Mutating a nanobody against a clostridial Lar family protein

The surface this nanobody covers is part helix and part loop: a helical stretch near the target's C-terminus, carrying both greasy and charged side chains, and the cysteine-bearing loops beside it. The target is a Lar family restriction alleviation protein from Clostridium, or possibly one domain of it.

Target sequence: MWKMIKDCPFCNGSMELKTTYDTEWVECTKCKIKSHTELGDCYDEGFMCGEYIIPMWNKEVDYIKELKKSRI

Starting nanobody: QVQLQESGGGLVQAGGSLRLSCAASGSTSSIFMMGWYRQAPGKEREFVAGILTLGFEKYADSVKGRFTISRDNAKNTVYLQMNSLKPEDTAVYYCAVALEVYDGDDIFSTDKMDYWGQGTQVTVSS

This is the structural model for those sequences.
Amino acid sequence: MWKMIKDCPFCNGSMELKTTYDTEWVECTKCKIKSHTELGDCYDEGFMCGEYIIPMWNKEVDYIKELKKSRI
Amino acid sequence: QVQLQESGGGLVQAGGSLRLSCAASGSTSSIFMMGWYRQAPGKEREFVAGILTLGFEKYADSVKGRFTISRDNAKNTVYLQMNSLKPEDTAVYYCAVALEVYDGDDIFSTDKMDYWGQGTQVTVSS
């Protein structure tokens, strides 16, 4: 089972899921950086809010952390 | 080497809109982030909006909700859509890029940018 939303890879702040009518993204509560916006259907029954953006964000966080390791 | 060319500046009445473009050329495959900065006469250059190659965005509080940054990766071009312009938005707007990943709350600070454009003037009349 995955964690919900990984912390910001730049400032370690908590991420918050944001939604509109048909889109979703995550935004850092500390440094205010936001992810790209995905099409979402959070209003459709049987889907979870963040179903698409959260896995993508978590993967991108891991990628950024690996980039930082290679720079040291 | 990366070269940056801004365009789209001009004179506009308060409440109006402008769209700035910044085209990057040269060794662009290594660009990690691109940003817009502005400098009014007698003031320090300040961050306006930035975007990472991965699509992450950040805005200065003074422009959030009015300005939108976007990027066309195929053209290595970043855009700044400026709506609801105010006289206090008057400044020279600079495009900048960075090749390195940094930690912290201020990854778009001016000292982290590796290449700068020449700037384009935006003037908002009341």

Nothing here is measured: the structures are predicted, and each effect on binding is a computed judgement of the modelled interface. Residues are numbered sequentially along each chain, with no antibody numbering scheme. All mutations are in the binder, and each mutant is compared with the parent sequence, meaning the best design up to that point.

Mutant 1 carries T53R and E57S, both in CDR2. The starting nanobody has no reliable docking position, so neither old residue has contacts to report. The predicted verdict on the pair is neutral. The mutant's placement is just as uncertain, leaving no interface to interpret, and the parent sequence stays.

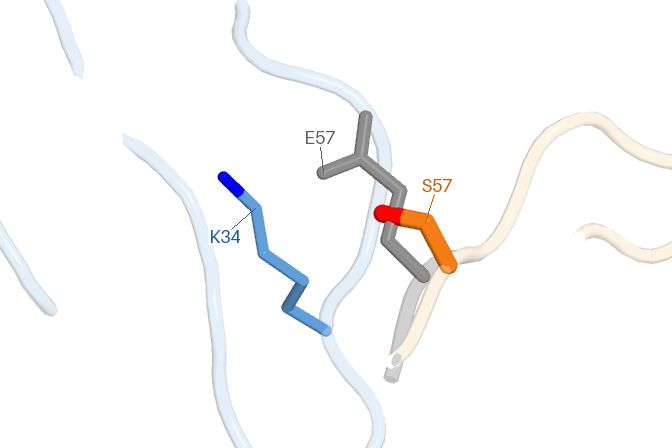
E57S near target K34, with the old side chain in gray, the new one in orange and target residues in blue. Only one of the repeated predictions is pictured each time, with dashes for its possible hydrogen bonds; the discussion ignores those that don't recur across predictions.

Mutant 2 combines E57S and K58F in CDR2 with G104T in CDR3, again at positions with no assignable contacts. Here predicted binding improves, and a definite pose appears. Binder F58 lies against target I33, K34, S35 and W57, binder S57 hydrogen-bonds with target H36, and binder T104 pairs backbone to backbone with target F10. An aromatic ring plausibly suits that partly greasy patch better than a lysine, though the credit is shared. This becomes the parent sequence.

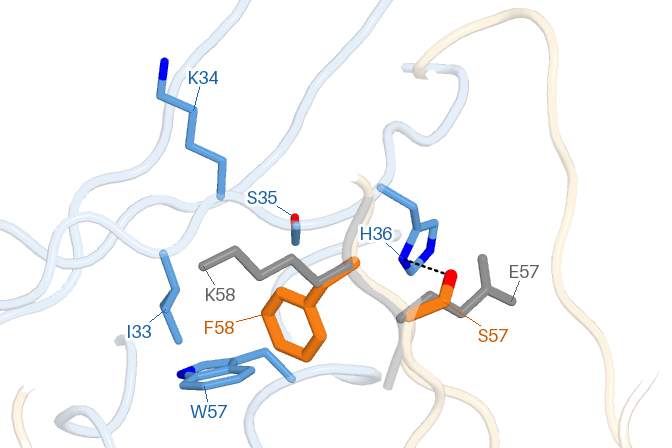
K58F and E57S beside target I33, K34, S35, H36 and W57, with the old binder overlaid on the new pose.

Mutant 3 makes the reversions S57E and F58K, replacing the serine bonded to target H36 and the ring resting on the target's I33 patch. The calculations indicate that this strongly disfavors complex formation. The pose dissolves. Since the only remaining change from the start is G104T, that mutation is not enough alone, and at least one of the CDR2 pair matters.

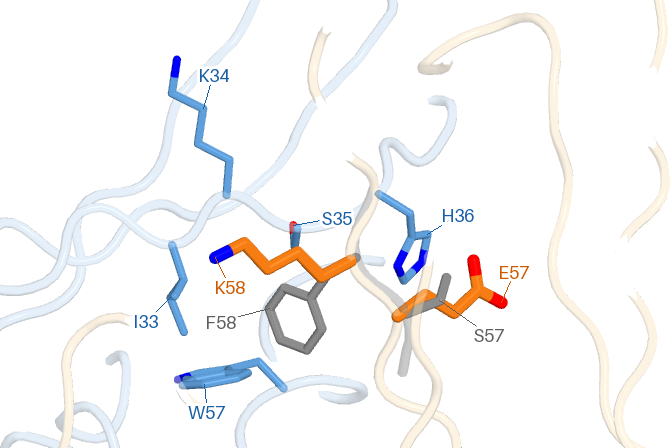
F58K and S57E overlaid on the earlier pose, beside target I33, K34, S35, H36 and W57.

Mutant 4 has T53F, F58Q and D105H. Binder T53 touches target Y63 and makes a backbone hydrogen bond to target E60, binder F58 covers the I33 patch, and binder D105 grazes target C11, K30 and C31. If the binder takes these on, its engagement will likely be badly impaired. No dependable pose remains. Putting a polar amide in place of the ring is a reasonable suspect, but it is not tested alone.

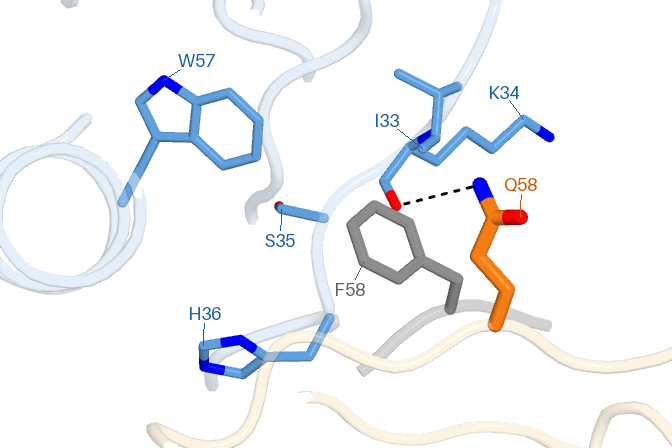
F58Q with target I33, K34, S35, H36 and W57.

Mutant 5 brings S30P, V101G and I107K. Binder S30 has a backbone hydrogen bond to target R71, binder V101 sits against target F10, I64 and K68, and binder I107 also leans on target F10. There is reason to expect weaker binding. Binder P30 still touches target R71, but G101 only skims target K68, K107 moves to target C11, and T104 loses its bond to target F10. New contacts with target I33, K34 and E60 apparently cannot make up for uncovering F10.

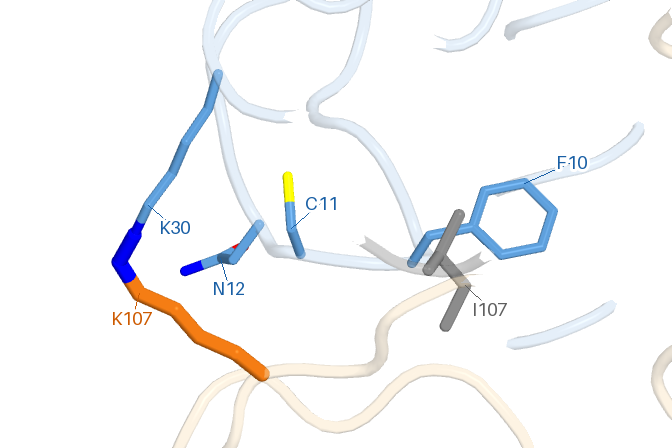
I107K near target F10, C11, N12 and K30, with the old binder overlaid on the new pose.

Mutant 6 pairs L52H with D105L. Binder L52 nestles against target F10 and E60, while binder D105 is at the fringe of the target's cysteines. The computed verdict is a heavy loss, and the binder can no longer be placed with confidence. A polar histidine may be a poor substitute for leucine next to target F10, although D105L could contribute.

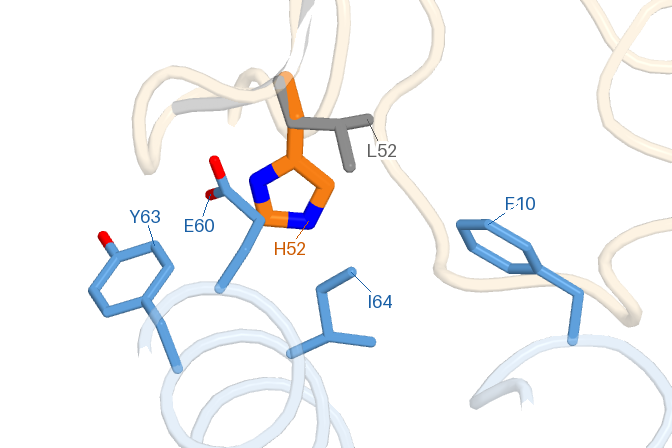
L52H overlaid on the earlier pose, among target F10, E60, Y63 and I64.

Mutant 7 contains S30T, F58I, Y59R and I107L. In that order, the old residues contact the target at R71, the I33 patch, H36 and F10. Predicted binding worsens, and the pose becomes uncertain. Isoleucine keeps binder position 58 hydrophobic, so the flat ring itself may matter, but three accompanying mutations make that tentative.

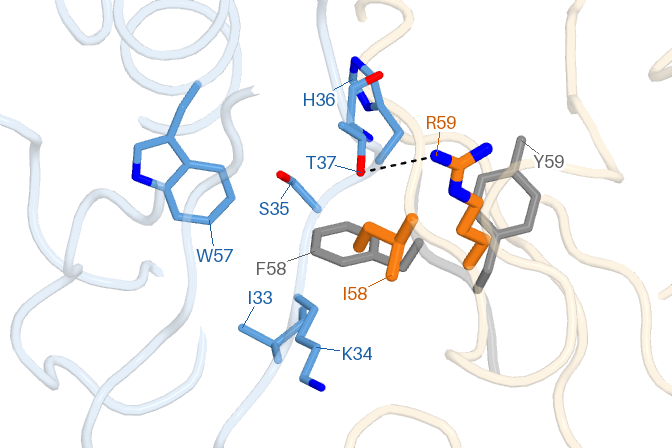
F58I and Y59R with target I33, K34, S35, H36, T37 and W57.

Mutant 8 tries T53R with F56M. Binder T53 contacts target E60 and Y63, and binder F56 is tucked among target V26, S35, H36, I53, M56, W57 and E60. By calculation, the pair strongly favors complex formation. Binder M56 keeps those neighbors except target V26, along with a backbone hydrogen bond to target E60. Binder R53 touches target Y63, with no salt bridge seen. The contacts do not explain so large a gain; perhaps flexible methionine fits the pocket more comfortably. Both mutations enter the parent sequence.

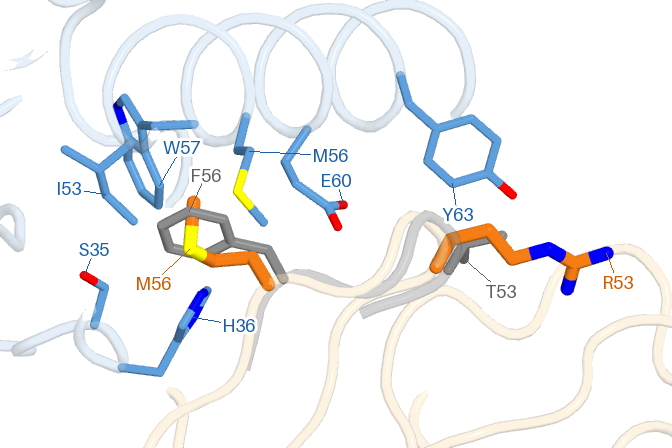
F56M and T53R with target S35, H36, I53, M56, W57, E60 and Y63.

Mutant 9 changes CDR3 with L99A and E100N. Binder L99 only brushes target L67, and binder E100 has no consistent partner. With these changes, engagement will likely be preserved. Binder A99 gains a backbone hydrogen bond to target R71, and binder N100 lightly touches the same arginine. This edge of the site seems tolerant, but with no clear gain the parent sequence stands.

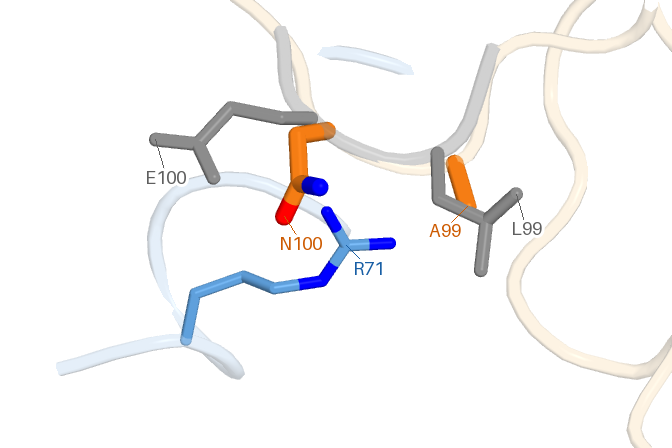
L99A and E100N beside target R71.

Mutant 10 carries Y102M and I107H. Binder Y102 makes glancing contact with target F10, and binder I107 rests firmly on it. Expect much weaker binding from this pair. Yet binder M102 still grazes target F10, and binder H107 reaches target F10, C31 and I33, so the contacts offer no clear explanation. Placing a polar ring among those hydrophobic groups may be costly.

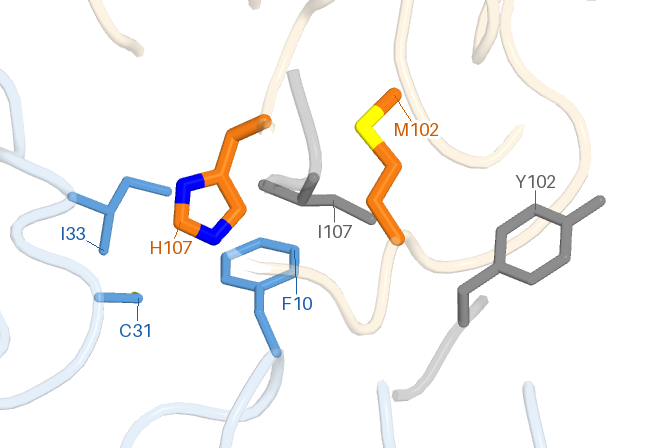
I107H and Y102M with target F10, C31 and I33.

Mutant 11 combines S29L, S57G, Y102K and T104Y. Binder S29 and Y102 lightly touch target Y63 and F10 respectively, while binder S57 and T104 make backbone hydrogen bonds with target H36 and F10. The predicted verdict is a large loss, with no trustworthy pose. Backbone bonds depend on loop shape, which a floppy glycine or a bulky tyrosine could disturb.

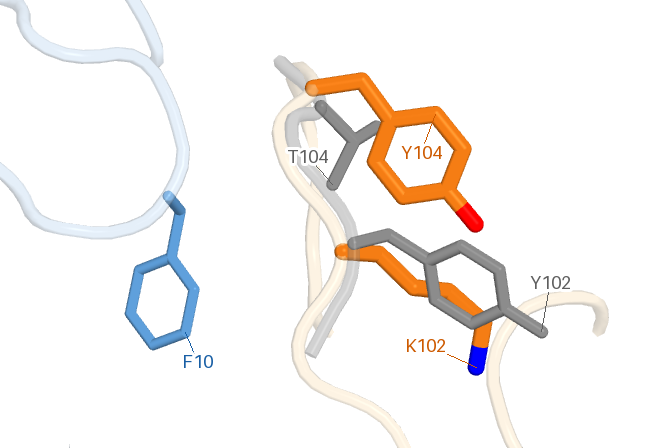
T104Y and Y102K near target F10.

Mutant 12 has F32M and L52R. Binder F32, in CDR1, sits in a hydrophobic cluster of target F10, I64 and L67, and binder L52 lies against target E60. Modelled binding worsens sharply and the pose is lost. Arginine near a glutamate sounds attractive, but its bulk and charge may not fit here, and losing the F32 ring could hurt as well.

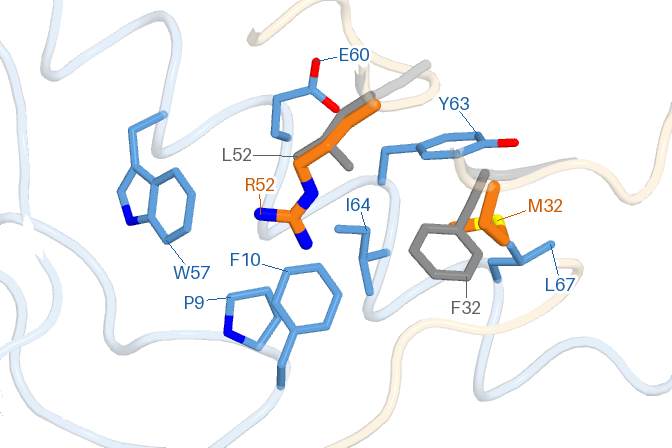
F32M and L52R overlaid on the earlier pose, with target P9, F10, W57, E60, Y63, I64 and L67.

Mutant 13 makes S30T, L54N, G55S and F58A. Binder S30 skims target L67, binder L54 lies along target K59 and E60, the backbones of binder L54 and G55 bond to target E60, and binder F58 covers target I33, K34 and S35. The calculations say this set strongly disfavors the complex. No settled placement survives, probably because L54N and F58A both strip hydrophobic surface from CDR2.

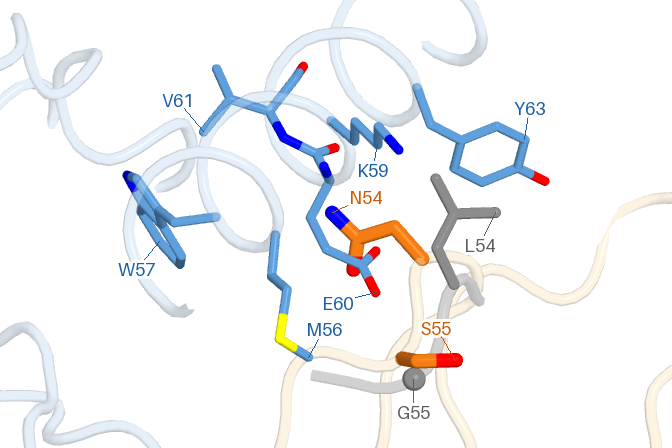
L54N and G55S overlaid on the earlier pose, with target M56, W57, K59, E60, V61 and Y63.

Mutant 14 pairs F32L with Y59H. Binder F32 spans target F10, I64 and L67, whereas binder Y59 just reaches target H36. If the binder adopts both, engagement will likely be severely impaired. Binder L32 keeps only target L67, and binder H59 has no lasting contact. Although binder L52 regains contact with target F10, leucine at 32 seems too small to bridge the cluster.

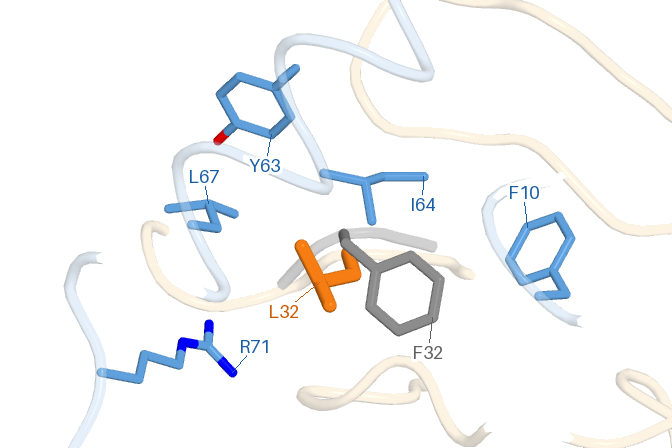
F32L with target F10, Y63, I64, L67 and R71.

Mutant 15 brings M33L, L54Y, L99A and K112Y. Binder L54 contacts target K59 and E60, binder L99 brushes target L67, and binder M33 and K112 have no regular partners. There are grounds to expect stronger binding. Binder Y54 keeps the old contacts and extends to target Y63, and A99 bonds through its backbone to target R71. Binder R53 recovers a backbone bond to target E60, V101 adds target L67, and L33 and Y112 stay out of contact. The tyrosine's longer reach is a plausible contributor, though it is not isolated. All four mutations join the parent sequence.

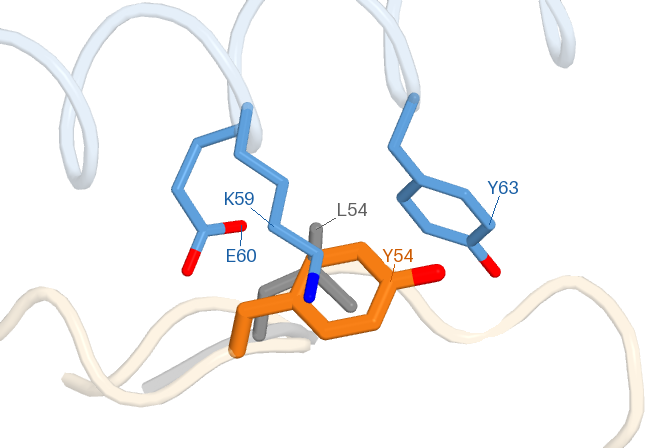
L54Y with target K59, E60 and Y63.

Mutant 16 carries D105F and F108L. Binder D105 grazes target C11 and C31, and binder F108 leans on target I33. The computed verdict is a steep loss. Binder F105 gains packing and a backbone bond with target F10, but L108 loses target I33, which binder I107 picks up. Target R71 loses both its bond to binder A99 and its salt bridge with binder E100. CDR3 appears to shift, giving up more than it gains.

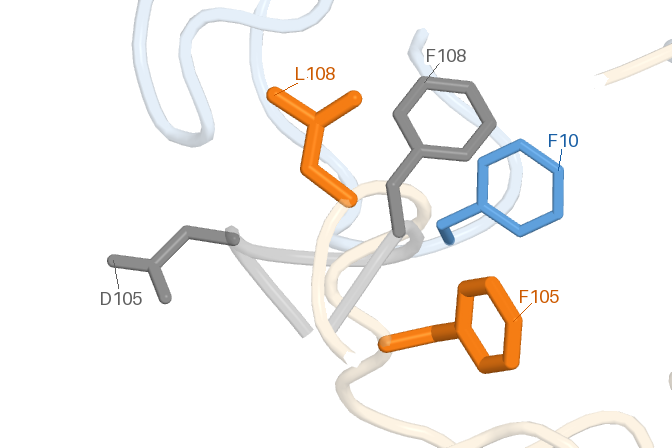
D105F and F108L near target F10, with the old binder overlaid on the new pose.

Mutant 17 contains G55V, Y59Q, V101L and D105V. Binder G55 bonds through its backbone to target E60, binder V101 fits among target F10, I64, L67 and K68, and binder Y59 and D105 lightly touch target H36 and the cysteines, respectively. Predicted binding drops a long way, and the docking turns unreliable. Extra bulk at 55 or 101 could crowd the fit, but the causes cannot be separated.

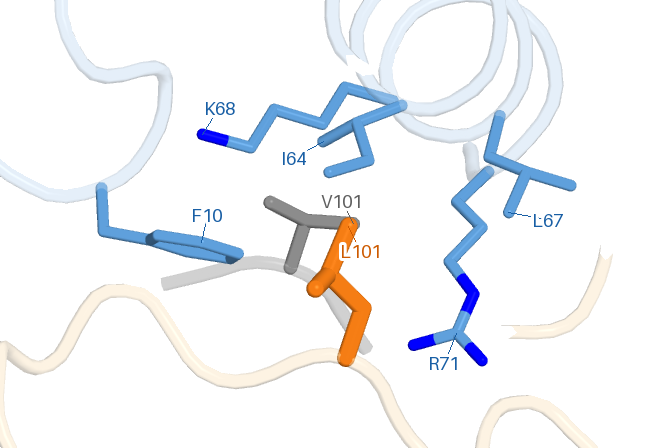
V101L with target F10, I64, L67, K68 and R71.

Mutant 18 has Y54L, G55S, Y59H and Y102F. Binder Y54 lies across target K59, E60 and Y63, binder G55 bonds to target E60, and binder Y59 and Y102 graze target H36 and F10, respectively. The calculations indicate that these changes disfavor complex formation. Binder S55 keeps the backbone bond and F102 the light touch, but L54 no longer reaches target Y63 and H59 loses contact. Binder F32 also slips off target I64, and the R53 and A99 backbone bonds disappear. This fits a useful role for Y54 without proving it, and the parent sequence stays.

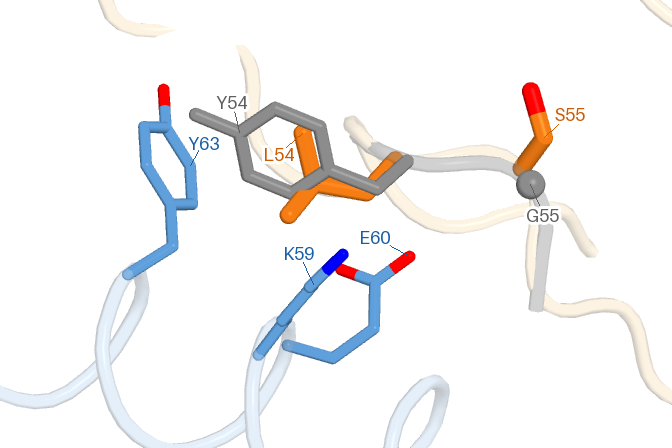
Y54L and G55S with target K59, E60 and Y63.

The best design overall is mutant 15, with a confidently modelled interface and far better predicted binding than the start. It carries M33L, T53R, L54Y, F56M, E57S, K58F, L99A, G104T and K112Y.

Final sequence: QVQLQESGGGLVQAGGSLRLSCAASGSTSSIFLMGWYRQAPGKEREFVAGILRYGMSFYADSVKGRFTISRDNAKNTVYLQMNSLKPEDTAVYYCAVAAEVYDTDDIFSTDYMDYWGQGTQVTVSS

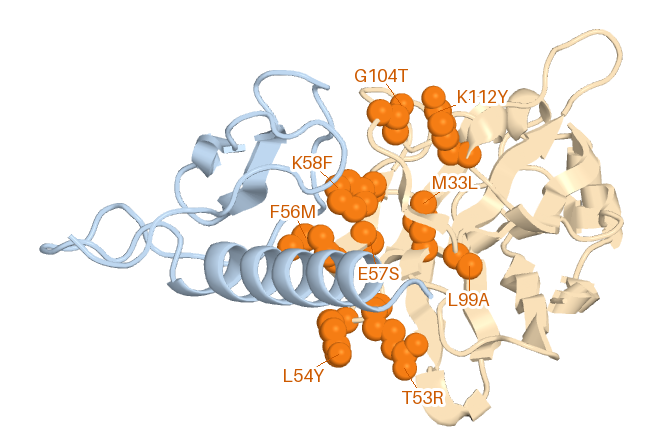
The whole final complex, with the target in pale blue, the binder in pale orange and side chains that differ from the start as orange spheres.

So what does this target want? Since the mutations come in groups, single-position preferences are inferences, but the predictions favor an interface built around CDR2. That means binder F58 against target I33, K34 and S35, a small S57 whose backbone pairs with target H36, and a flexible hydrophobic M56 in the pocket by target I53, M56 and W57. Target E60 is held by backbone hydrogen bonds from binder residues 53 to 56, with binder L52 alongside, while binder R53 and Y54 cover target Y63.

The predictions also favor hydrophobic cover for target F10, I64 and L67, supplied by binder F32, V101 and I107, with binder T104 bonding to the F10 backbone and binder F108 on target I33. At the rim, acidic binder E100 and D103 pair with target R71 and K68, though E100 looks negotiable.

The changes to avoid, on these predictions, are removing the rings at binder 32 and 58, putting polar or charged side chains at 52 or 107, and shrinking 101 to glycine. Be wary of the light contacts too: every mutant that alters binder Y59, Y102 or D105 fares worse, although always in company with other mutations.